# Editing a nanobody against a Bacillales short chain dehydrogenase

The target was a short chain dehydrogenase from Bacillales.

Target sequence, possibly a single domain of the protein: MDKTVVITGSNSGIGKAAAFRFAEEGYRVVMACRNLEKSKTVQQEIIKATNHPQIDLLALDISSFESIHRFHSYVNEAYPKIDILTIMQPF

Starting nanobody (VHH), numbered sequentially along the chain: QVQLVESGGGLVQSGDSLRLSCTASGRLFGFYALGWYRQAPGKRRELVADIDPDGRINYADSVKGRFTISRDNTKDTVYLQMNSLKPEDTAVYYCNAKPEFGQAEYWGKGTQVTVSS

Modelled complex:
Amino acid sequence: MDKTVVITGSNSGIGKAAAFRFAEEGYRVVMACRNLEKSKTVQQEIIKATNHPQIDLLALDISSFESIHRFHSYVNEAYPKIDILTIMQPF
Amino acid sequence: QVQLVESGGGLVQSGDSLRLSCTASGRLFGFYALGWYRQAPGKRRELVADIDPDGRINYADSVKGRFTISRDNTKDTVYLQMNSLKPEDTAVYYCNAKPEFGQAEYWGKGTQVTVSS
Repeated sequence: MDKTVVITGSNSGIGKAAAFRFAEEGYRVVMACRNLEKSKTVQQEIIKATNHPQIDLLALDISSFESIHRFHSYVNEAYPKIDILTIMQPF
Repeated sequence: QVQLVESGGGLVQSGDSLRLSCTASGRLFGFYALGWYRQAPGKRRELVADIDPDGRINYADSVKGRFTISRDNTKDTVYLQMNSLKPEDTAVYYCNAKPEFGQAEYWGKGTQVTVSS
């Protein structure tokens, strides 16, 4: 499968579950998370559990609309084909 | 990957000006925070100035009012205009690039600036 999903807030909760499911379906999963240390642990957990190495990690702080706009521009340039973009609210 | 190449260093006299340039190779230059650092012999590398992707700038107190950082994203280049140079500005100056959303940090090899009294 040649599809890419970008999931914010994907190191816990619903976002983490979504990242697992898309990885199982063969998507390239781009995790965009604030806490990189926790996110690296989750990334490795997903890779090991799914045997799917295409799990990328980006730092993102959703503290402003400006940050979201810059992030959107970045992923469109870094990943020329994005099939799904999911924005999760942190708890 | 990003590679950074500094230029514009040299030997000048106290009170002179120099302009440093740092040209980046690679993609996504506009998404990097860019900075200049310097290291004098026997000292730690210290921040001189940085400029983030939205244009916000910081200067070290020792250079405020004398140095100006700028970026030209169409040329993938960051500049440091250094006016009113002092002997204490003598150092190797390094260009730095930090991605806003990634993890990799990049450094140039440095350019020597020497200010004689």

None of these binders was made or assayed; all structures and binding outcomes are predictions.

## The CDR1 and CDR3 loops

Step 1 checked G30R in CDR1 and Q103L in CDR3 in silico, and the pair looked like an upgrade. The starting nanobody had no reliable modelled pose. In the variant, binder Arg30 formed a salt bridge with target Glu77, and binder Leu103 rested against target Leu36 and Leu57. Charge pairing and burial of hydrophobic surface could each have helped, but their effects were not separated. This variant became the working design.

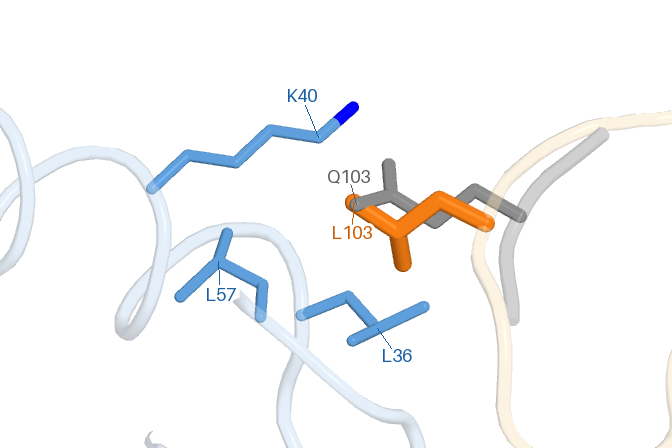
Q103L near target Leu36, Lys40 and Leu57, with the old side chain in gray, the new one in orange and target residues in blue. Throughout, dashed lines are the polar contacts of just the one model drawn; a bond that most other predictions lack is treated as absent in the text.

With L28G, R30G and F31Y in step 2, affinity was expected to fall sharply. In the working design, binder Leu28 lay against target Tyr74, Glu77 and Ala78, and binder Phe31 against target Ser73, Tyr74 and Glu77. The variant could not be placed with confidence and was dropped. The glycines removed Leu28's packing and Arg30's charge and may have made CDR1 more flexible, although no single edit could be blamed.

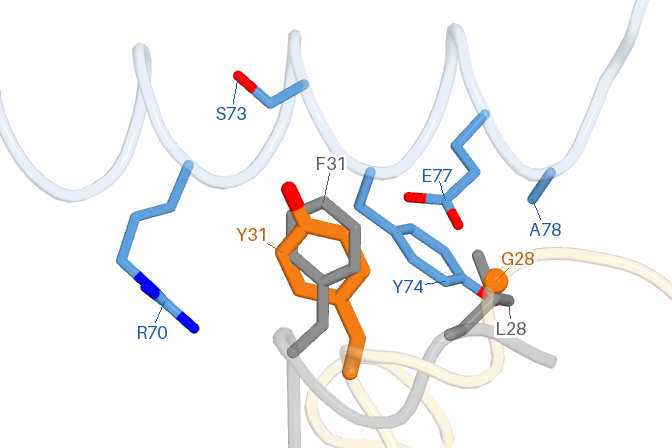
F31Y and L28G beside target Arg70, Ser73, Tyr74, Glu77 and Ala78.

## Around target Arg70

In step 3, modelling suggested that E100D in CDR3 greatly loosened binding relative to the working design. Binder Glu100 had lain along target Arg70 and formed a salt bridge with it, whereas Asp100 gave no dependable pose. Aspartate keeps the charge but is one methylene shorter, so reach or loop geometry may have mattered in addition to charge. Glu100 was retained.

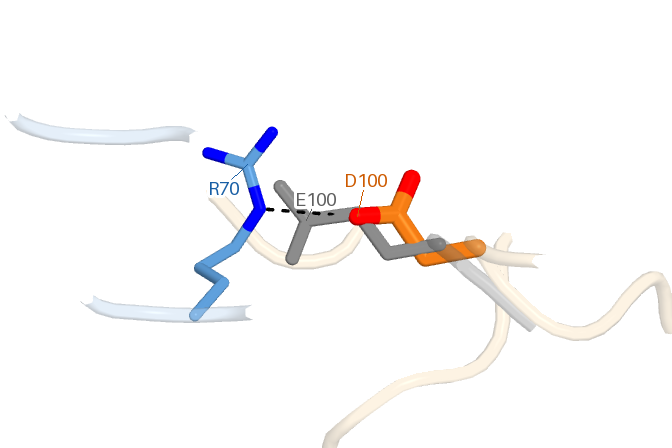
E100D beside target Arg70.

Step 4 evaluated D54T, F101K and L103E computationally, and the set appeared to be a major downgrade. Binder Asp54, in CDR2, had formed a salt bridge with target Arg70. Binder Phe101 had nestled among target Leu60, Arg70, Phe71 and Tyr74, its backbone hydrogen-bonded to that of target Ala59. No credible pose remained, and the set was discarded. Removing an acid from a charge pair and putting charges at hydrophobic contacts were both plausible causes.

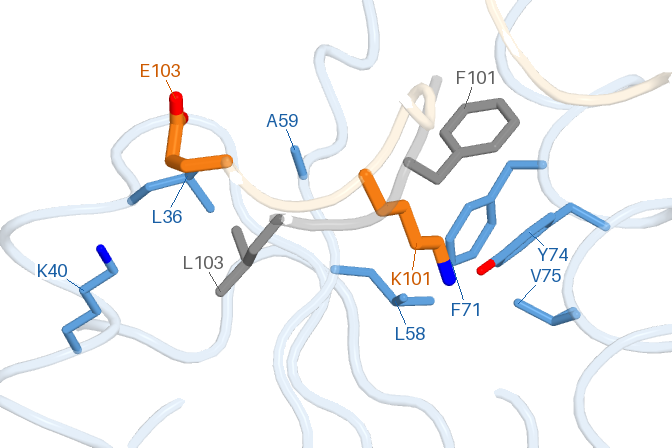
F101K and L103E overlaid on the earlier design's pose, near target Leu36, Leu58, Ala59, Phe71 and Tyr74.

For F101W in step 5, the prediction was a large decrease in affinity. The packing and backbone hydrogen bond of binder Phe101 gave way to an uncertain pose. Tryptophan is also aromatic, so its larger ring system probably fitted poorly between the target's strand at Ala59 and its helix at Phe71. Phe101 stayed.

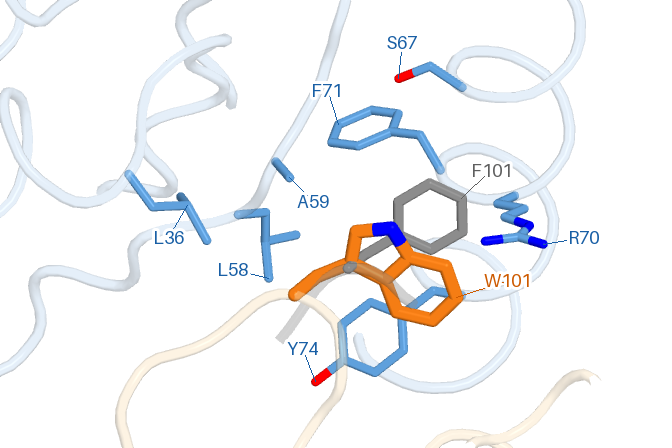
F101W among target Leu58, Ala59, Arg70, Phe71 and Tyr74.

## CDR1 and the helix bearing target Glu77

The model for step 6 indicated that R30L weakened binding. Leucine could not replace the salt bridge from binder Arg30 to target Glu77, and the variant had no well-defined pose. This single edit suggested that a positive side chain suited the acidic site better than a hydrophobic one, at least at this stage. Arg30 was kept.

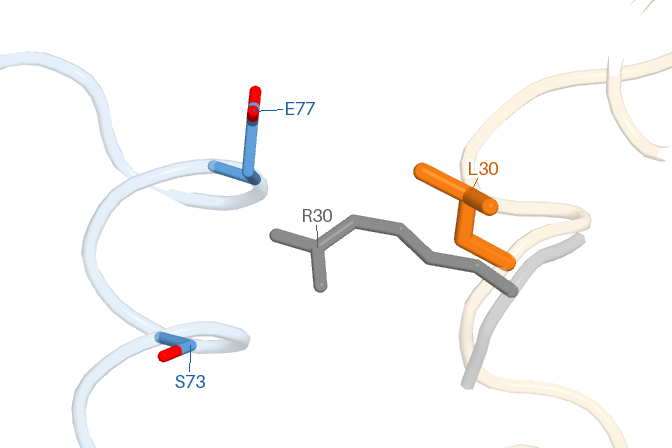
R30L beside target Ser73 and Glu77.

Step 7 examined F31Y alone in silico, and it looked neutral. Binder Tyr31 preserved the ring's contacts with target Ser73, Tyr74 and Glu77, and added hydrogen bonds to Glu77 and the Ser73 backbone. These may only have repaid the cost of taking the hydroxyl out of water. The edit was not adopted, but it pointed to the glycines as the likelier problem in step 2.

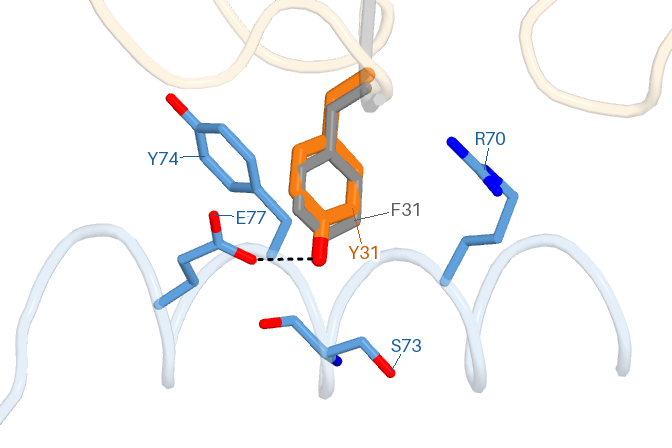
F31Y against target Arg70, Ser73, Tyr74 and Glu77.

With L28F in step 8, affinity was expected to increase. Binder Phe28 met the same target residues as leucine had: Tyr74, Glu77 and Ala78. Its broader, flatter side chain may have covered that stretch of helix more fully. Although binder Phe31 lost its contact with target Glu77, the edit entered the working design.

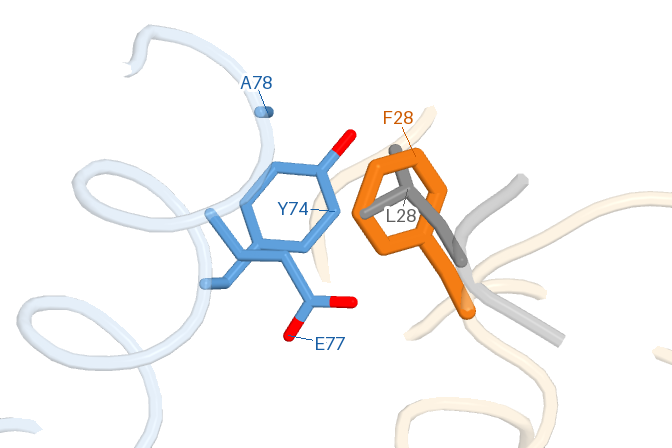
L28F against target Tyr74, Glu77 and Ala78.

In step 9, the modelled complex suggested that F31Y, now alongside Phe28, left binding about the same. Binder Phe31 had contacted target Arg70, Ser73 and Tyr74. Tyr31 extended this packing to target Glu77 and hydrogen-bonded to both Glu77 and the Tyr74 backbone. Again, added contacts brought no clear predicted gain, and Phe31 remained.

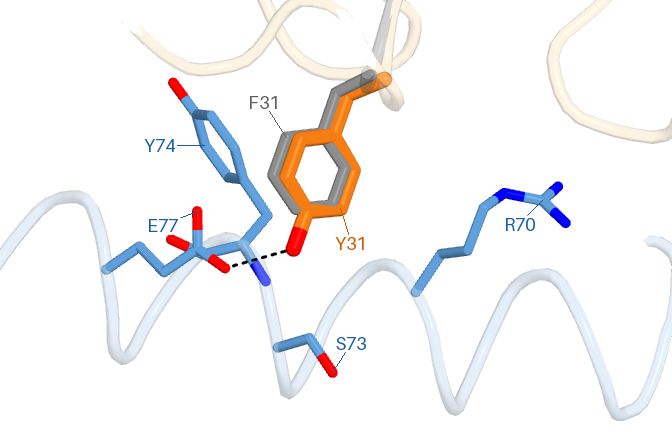
F31Y in the Phe28 background, with target Arg70, Ser73, Tyr74 and Glu77.

Step 10 checked F31Y together with the CDR3 edits G102T and A104K, and the combination was a computed improvement. Binder Tyr31 made the same contacts as in step 9. Binder Gly102 had grazed target Ala59, and Thr102 only brushed target Leu58 and Tyr74. Neither alanine nor lysine at binder position 104 held a lasting contact. Elsewhere, binder Glu100 gained a hydrogen bond to target Ser67, while binder Phe101 lost contact with target Leu60. A small shift of CDR3 may have contributed, but no edit could be credited alone. All three were carried forward.

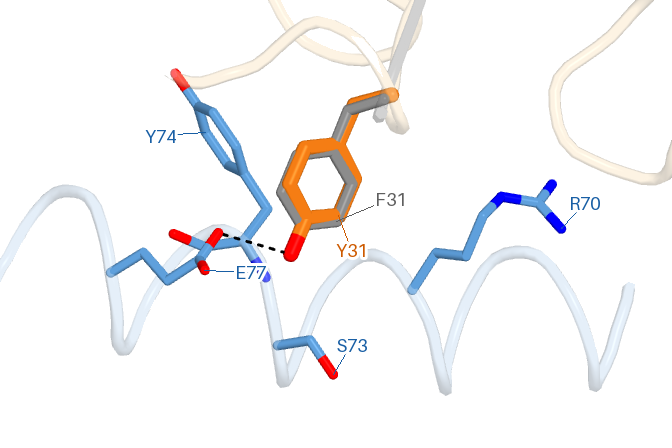
F31Y in the three-edit variant, with target Arg70, Ser73, Tyr74 and Glu77.

## CDR3, CDR2 and the target's strand and helix

Given F101V in step 11, affinity was predicted to drop steeply. Binder Phe101 had pressed against target Arg70, Phe71 and Tyr74 while its backbone bonded to target Ala59. With valine, no convincing pose emerged. A short, branched side chain presumably could not fill the ring's space, despite being hydrophobic. The edit was rejected.

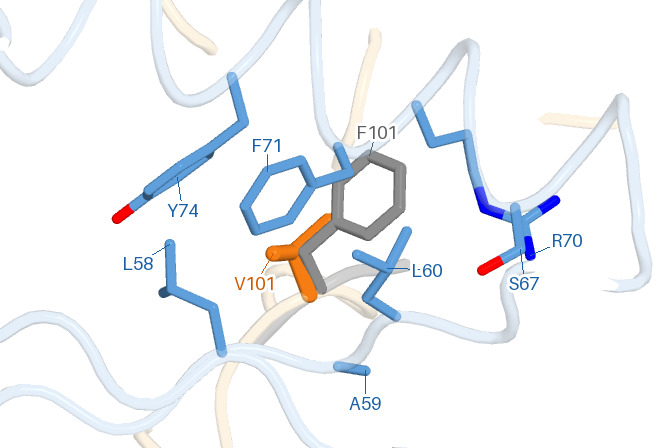
F101V among target Leu58, Ala59, Arg70, Phe71 and Tyr74.

Modelling in step 12 suggested that D54H, E100Y and F101Q together loosened binding severely. The edits removed the binder acids paired with target Arg70 and replaced the Phe101 ring with a polar amide. The binder's placement became unreliable, and the electrostatic and packing losses could not be told apart. The working design was unchanged.

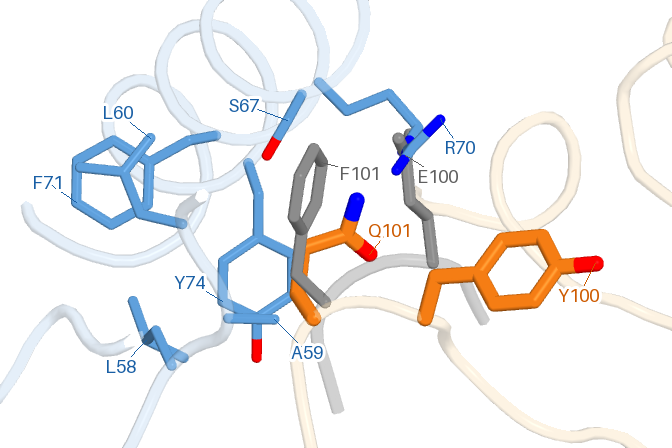
F101Q and E100Y near target Ala59, Ser67, Arg70, Phe71 and Tyr74.

Step 13 assessed Y31G, E100T and T102V in silico, and they looked like a large downgrade. Glycine removed the binder's Tyr31 ring from the target helix, and threonine lacked the charge and reach with which binder Glu100 had engaged target Arg70 and Ser67. Binder Thr102 had made only glancing contact, so the other edits seemed the likelier causes. The variant lacked a trustworthy pose and was set aside.

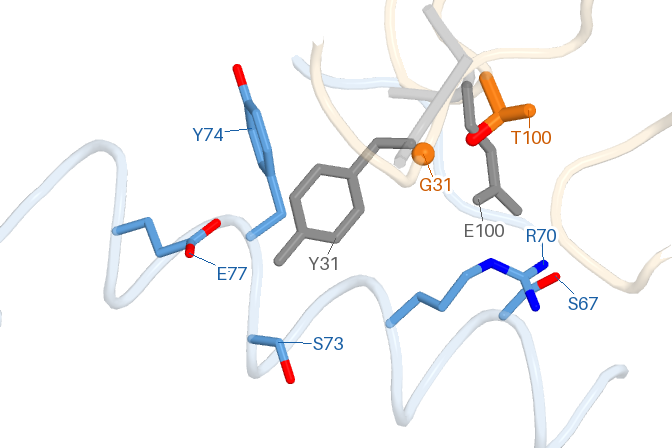
Y31G and E100T overlaid on the earlier design's pose, with target Ser67, Arg70, Ser73, Tyr74 and Glu77.

With P99N in step 14, affinity was expected to rise. Binder Pro99, in CDR3, had no persistent target contact, and Asn99 only skimmed target Tyr74, so the contacts did not explain the gain. Releasing proline's backbone constraint may have let the neighbouring residues settle more comfortably. The edit joined the working design.

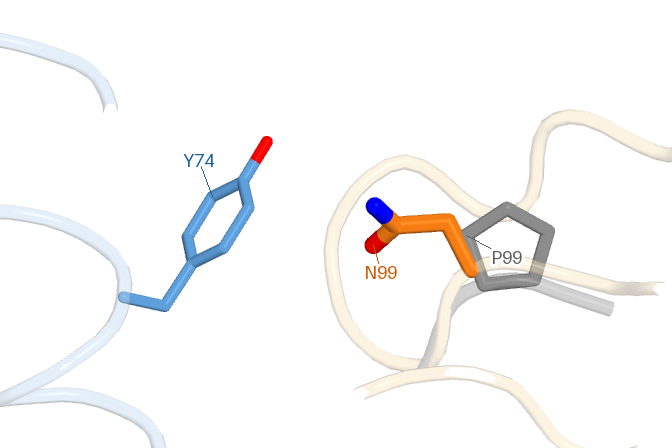
P99N near target Tyr74.

The modelled complex in step 15 suggested that I57T in CDR2 made little difference to binding. Neither isoleucine nor threonine at this binder position engaged the target consistently, which probably explained why a smaller, more polar residue was tolerated. The working design kept Ile57.

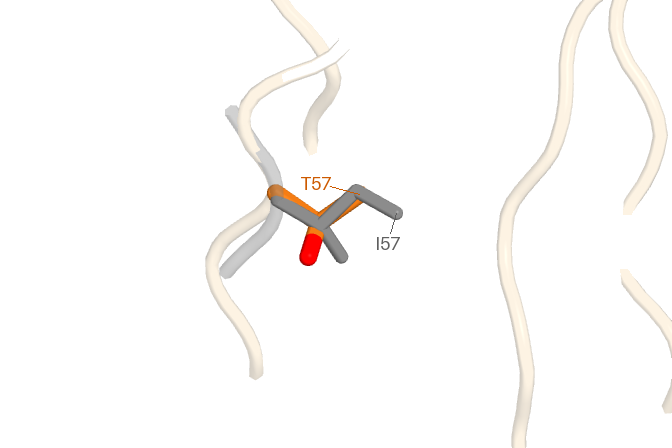
I57T, with no target residue near enough to be drawn.

Step 16 evaluated N99F, F101K and T102I computationally, and the variant appeared far worse. Binder Asn99 and Thr102 had touched the target only lightly, whereas Phe101 had been seated against target Leu58, Arg70, Phe71 and Tyr74. No reliable pose was found. Trading that ring for a flexible, charged lysine was a likely cause, although the flanking edits could also have distorted the loop. None was kept.

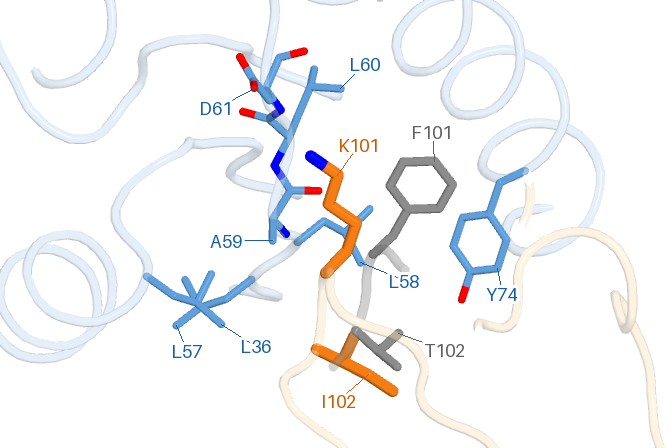
F101K and T102I overlaid on the earlier design's pose, near target Leu36, Leu58, Ala59, Leu60 and Tyr74.

For D54Y and E100I in step 17, the prediction was lower affinity. Binder Tyr54 leaned on target Glu66 and Arg70, while binder Ile100 scarcely reached target Ala59. The salt bridges to target Arg70 and the hydrogen bond to target Ser67 were gone, and the new packing apparently did not compensate, so the edits were dropped. A pose survived, however, and the penalty was milder than for E100D in an earlier background, a difference the contacts did not explain.

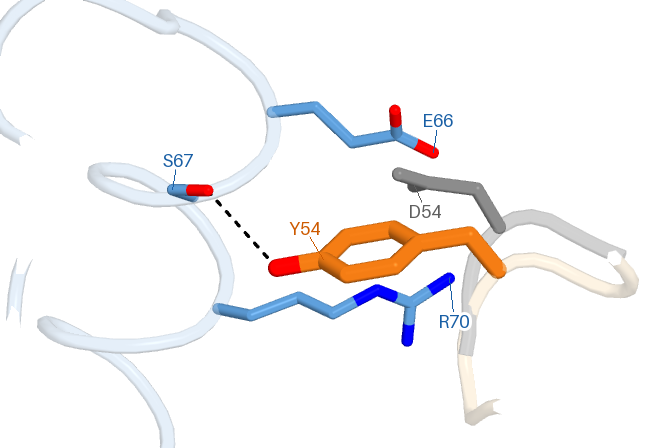
D54Y beside target Glu66, Ser67 and Arg70.

In step 18, modelling indicated that F101A weakened binding greatly. Alanine left only a methyl group where the binder's ring had met target Leu58, Arg70, Phe71 and Tyr74, and the pose became uncertain. Alanine can in principle make the same backbone hydrogen bond to target Ala59, which suggested that the ring was needed to hold the loop there. Phe101 was retained.

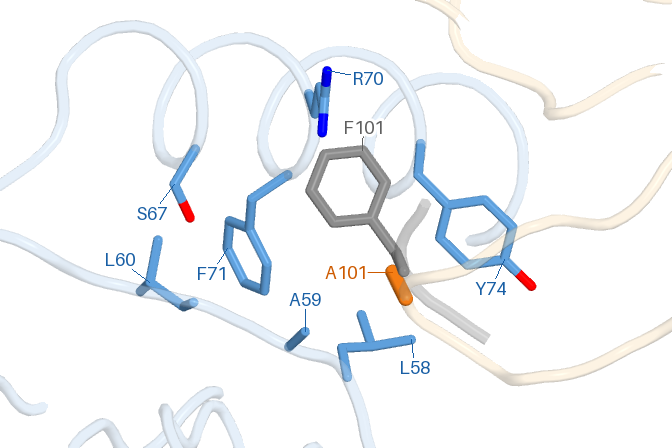
F101A among target Leu58, Ala59, Arg70, Phe71 and Tyr74.

## The whole interface

The best design overall was the working design from step 14: QVQLVESGGGLVQSGDSLRLSCTASGRFFRYYALGWYRQAPGKRRELVADIDPDGRINYADSVKGRFTISRDNTKDTVYLQMNSLKPEDTAVYYCNAKNEFTLKEYWGKGTQVTVSS

It carried L28F, G30R, F31Y, P99N, G102T, Q103L and A104K. It was predicted to bind far better than the starting nanobody, although its modelled interface was only moderately confident.

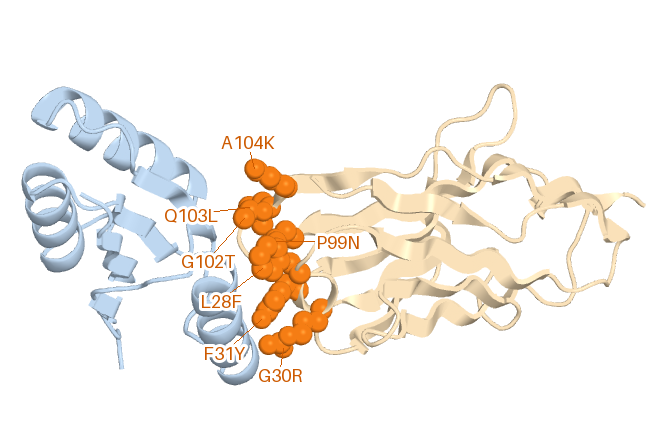
The whole final complex, with the target in pale blue, the binder in pale orange and side chains that differ from the start as orange spheres.

In CDR3, the predictions most clearly favored phenylalanine at binder position 101, set against target Leu58, Arg70, Phe71 and Tyr74 with a backbone hydrogen bond to Ala59. Tryptophan, valine and alanine each fared far worse as single edits. Binder Leu103 added hydrophobic contact with target Leu36 and Ala59, though it was never varied alone, and asparagine was preferred to proline at position 99.

Around target Arg70, the predictions favored acidic partners in binder Asp54 and Glu100, with binder Pro53 supplying packing. Further along the helix, they favored aromatic CDR1 residues: phenylalanine at position 28 and either tyrosine or phenylalanine at 31. Binder Arg27 hydrogen-bonded to the backbone of target Glu77. Arginine was preferred to leucine at binder position 30, although its early salt bridge was not among the final contacts.

Overall, the predictions favored a closely fitting phenyl ring between the target's strand and helix, acids around its Arg70, and aromatic cover near its Tyr74. They argued against resizing that ring, shortening binder Glu100, or combining edits that strip the acids, put glycine at CDR1 contacts or bring charge into hydrophobic sites.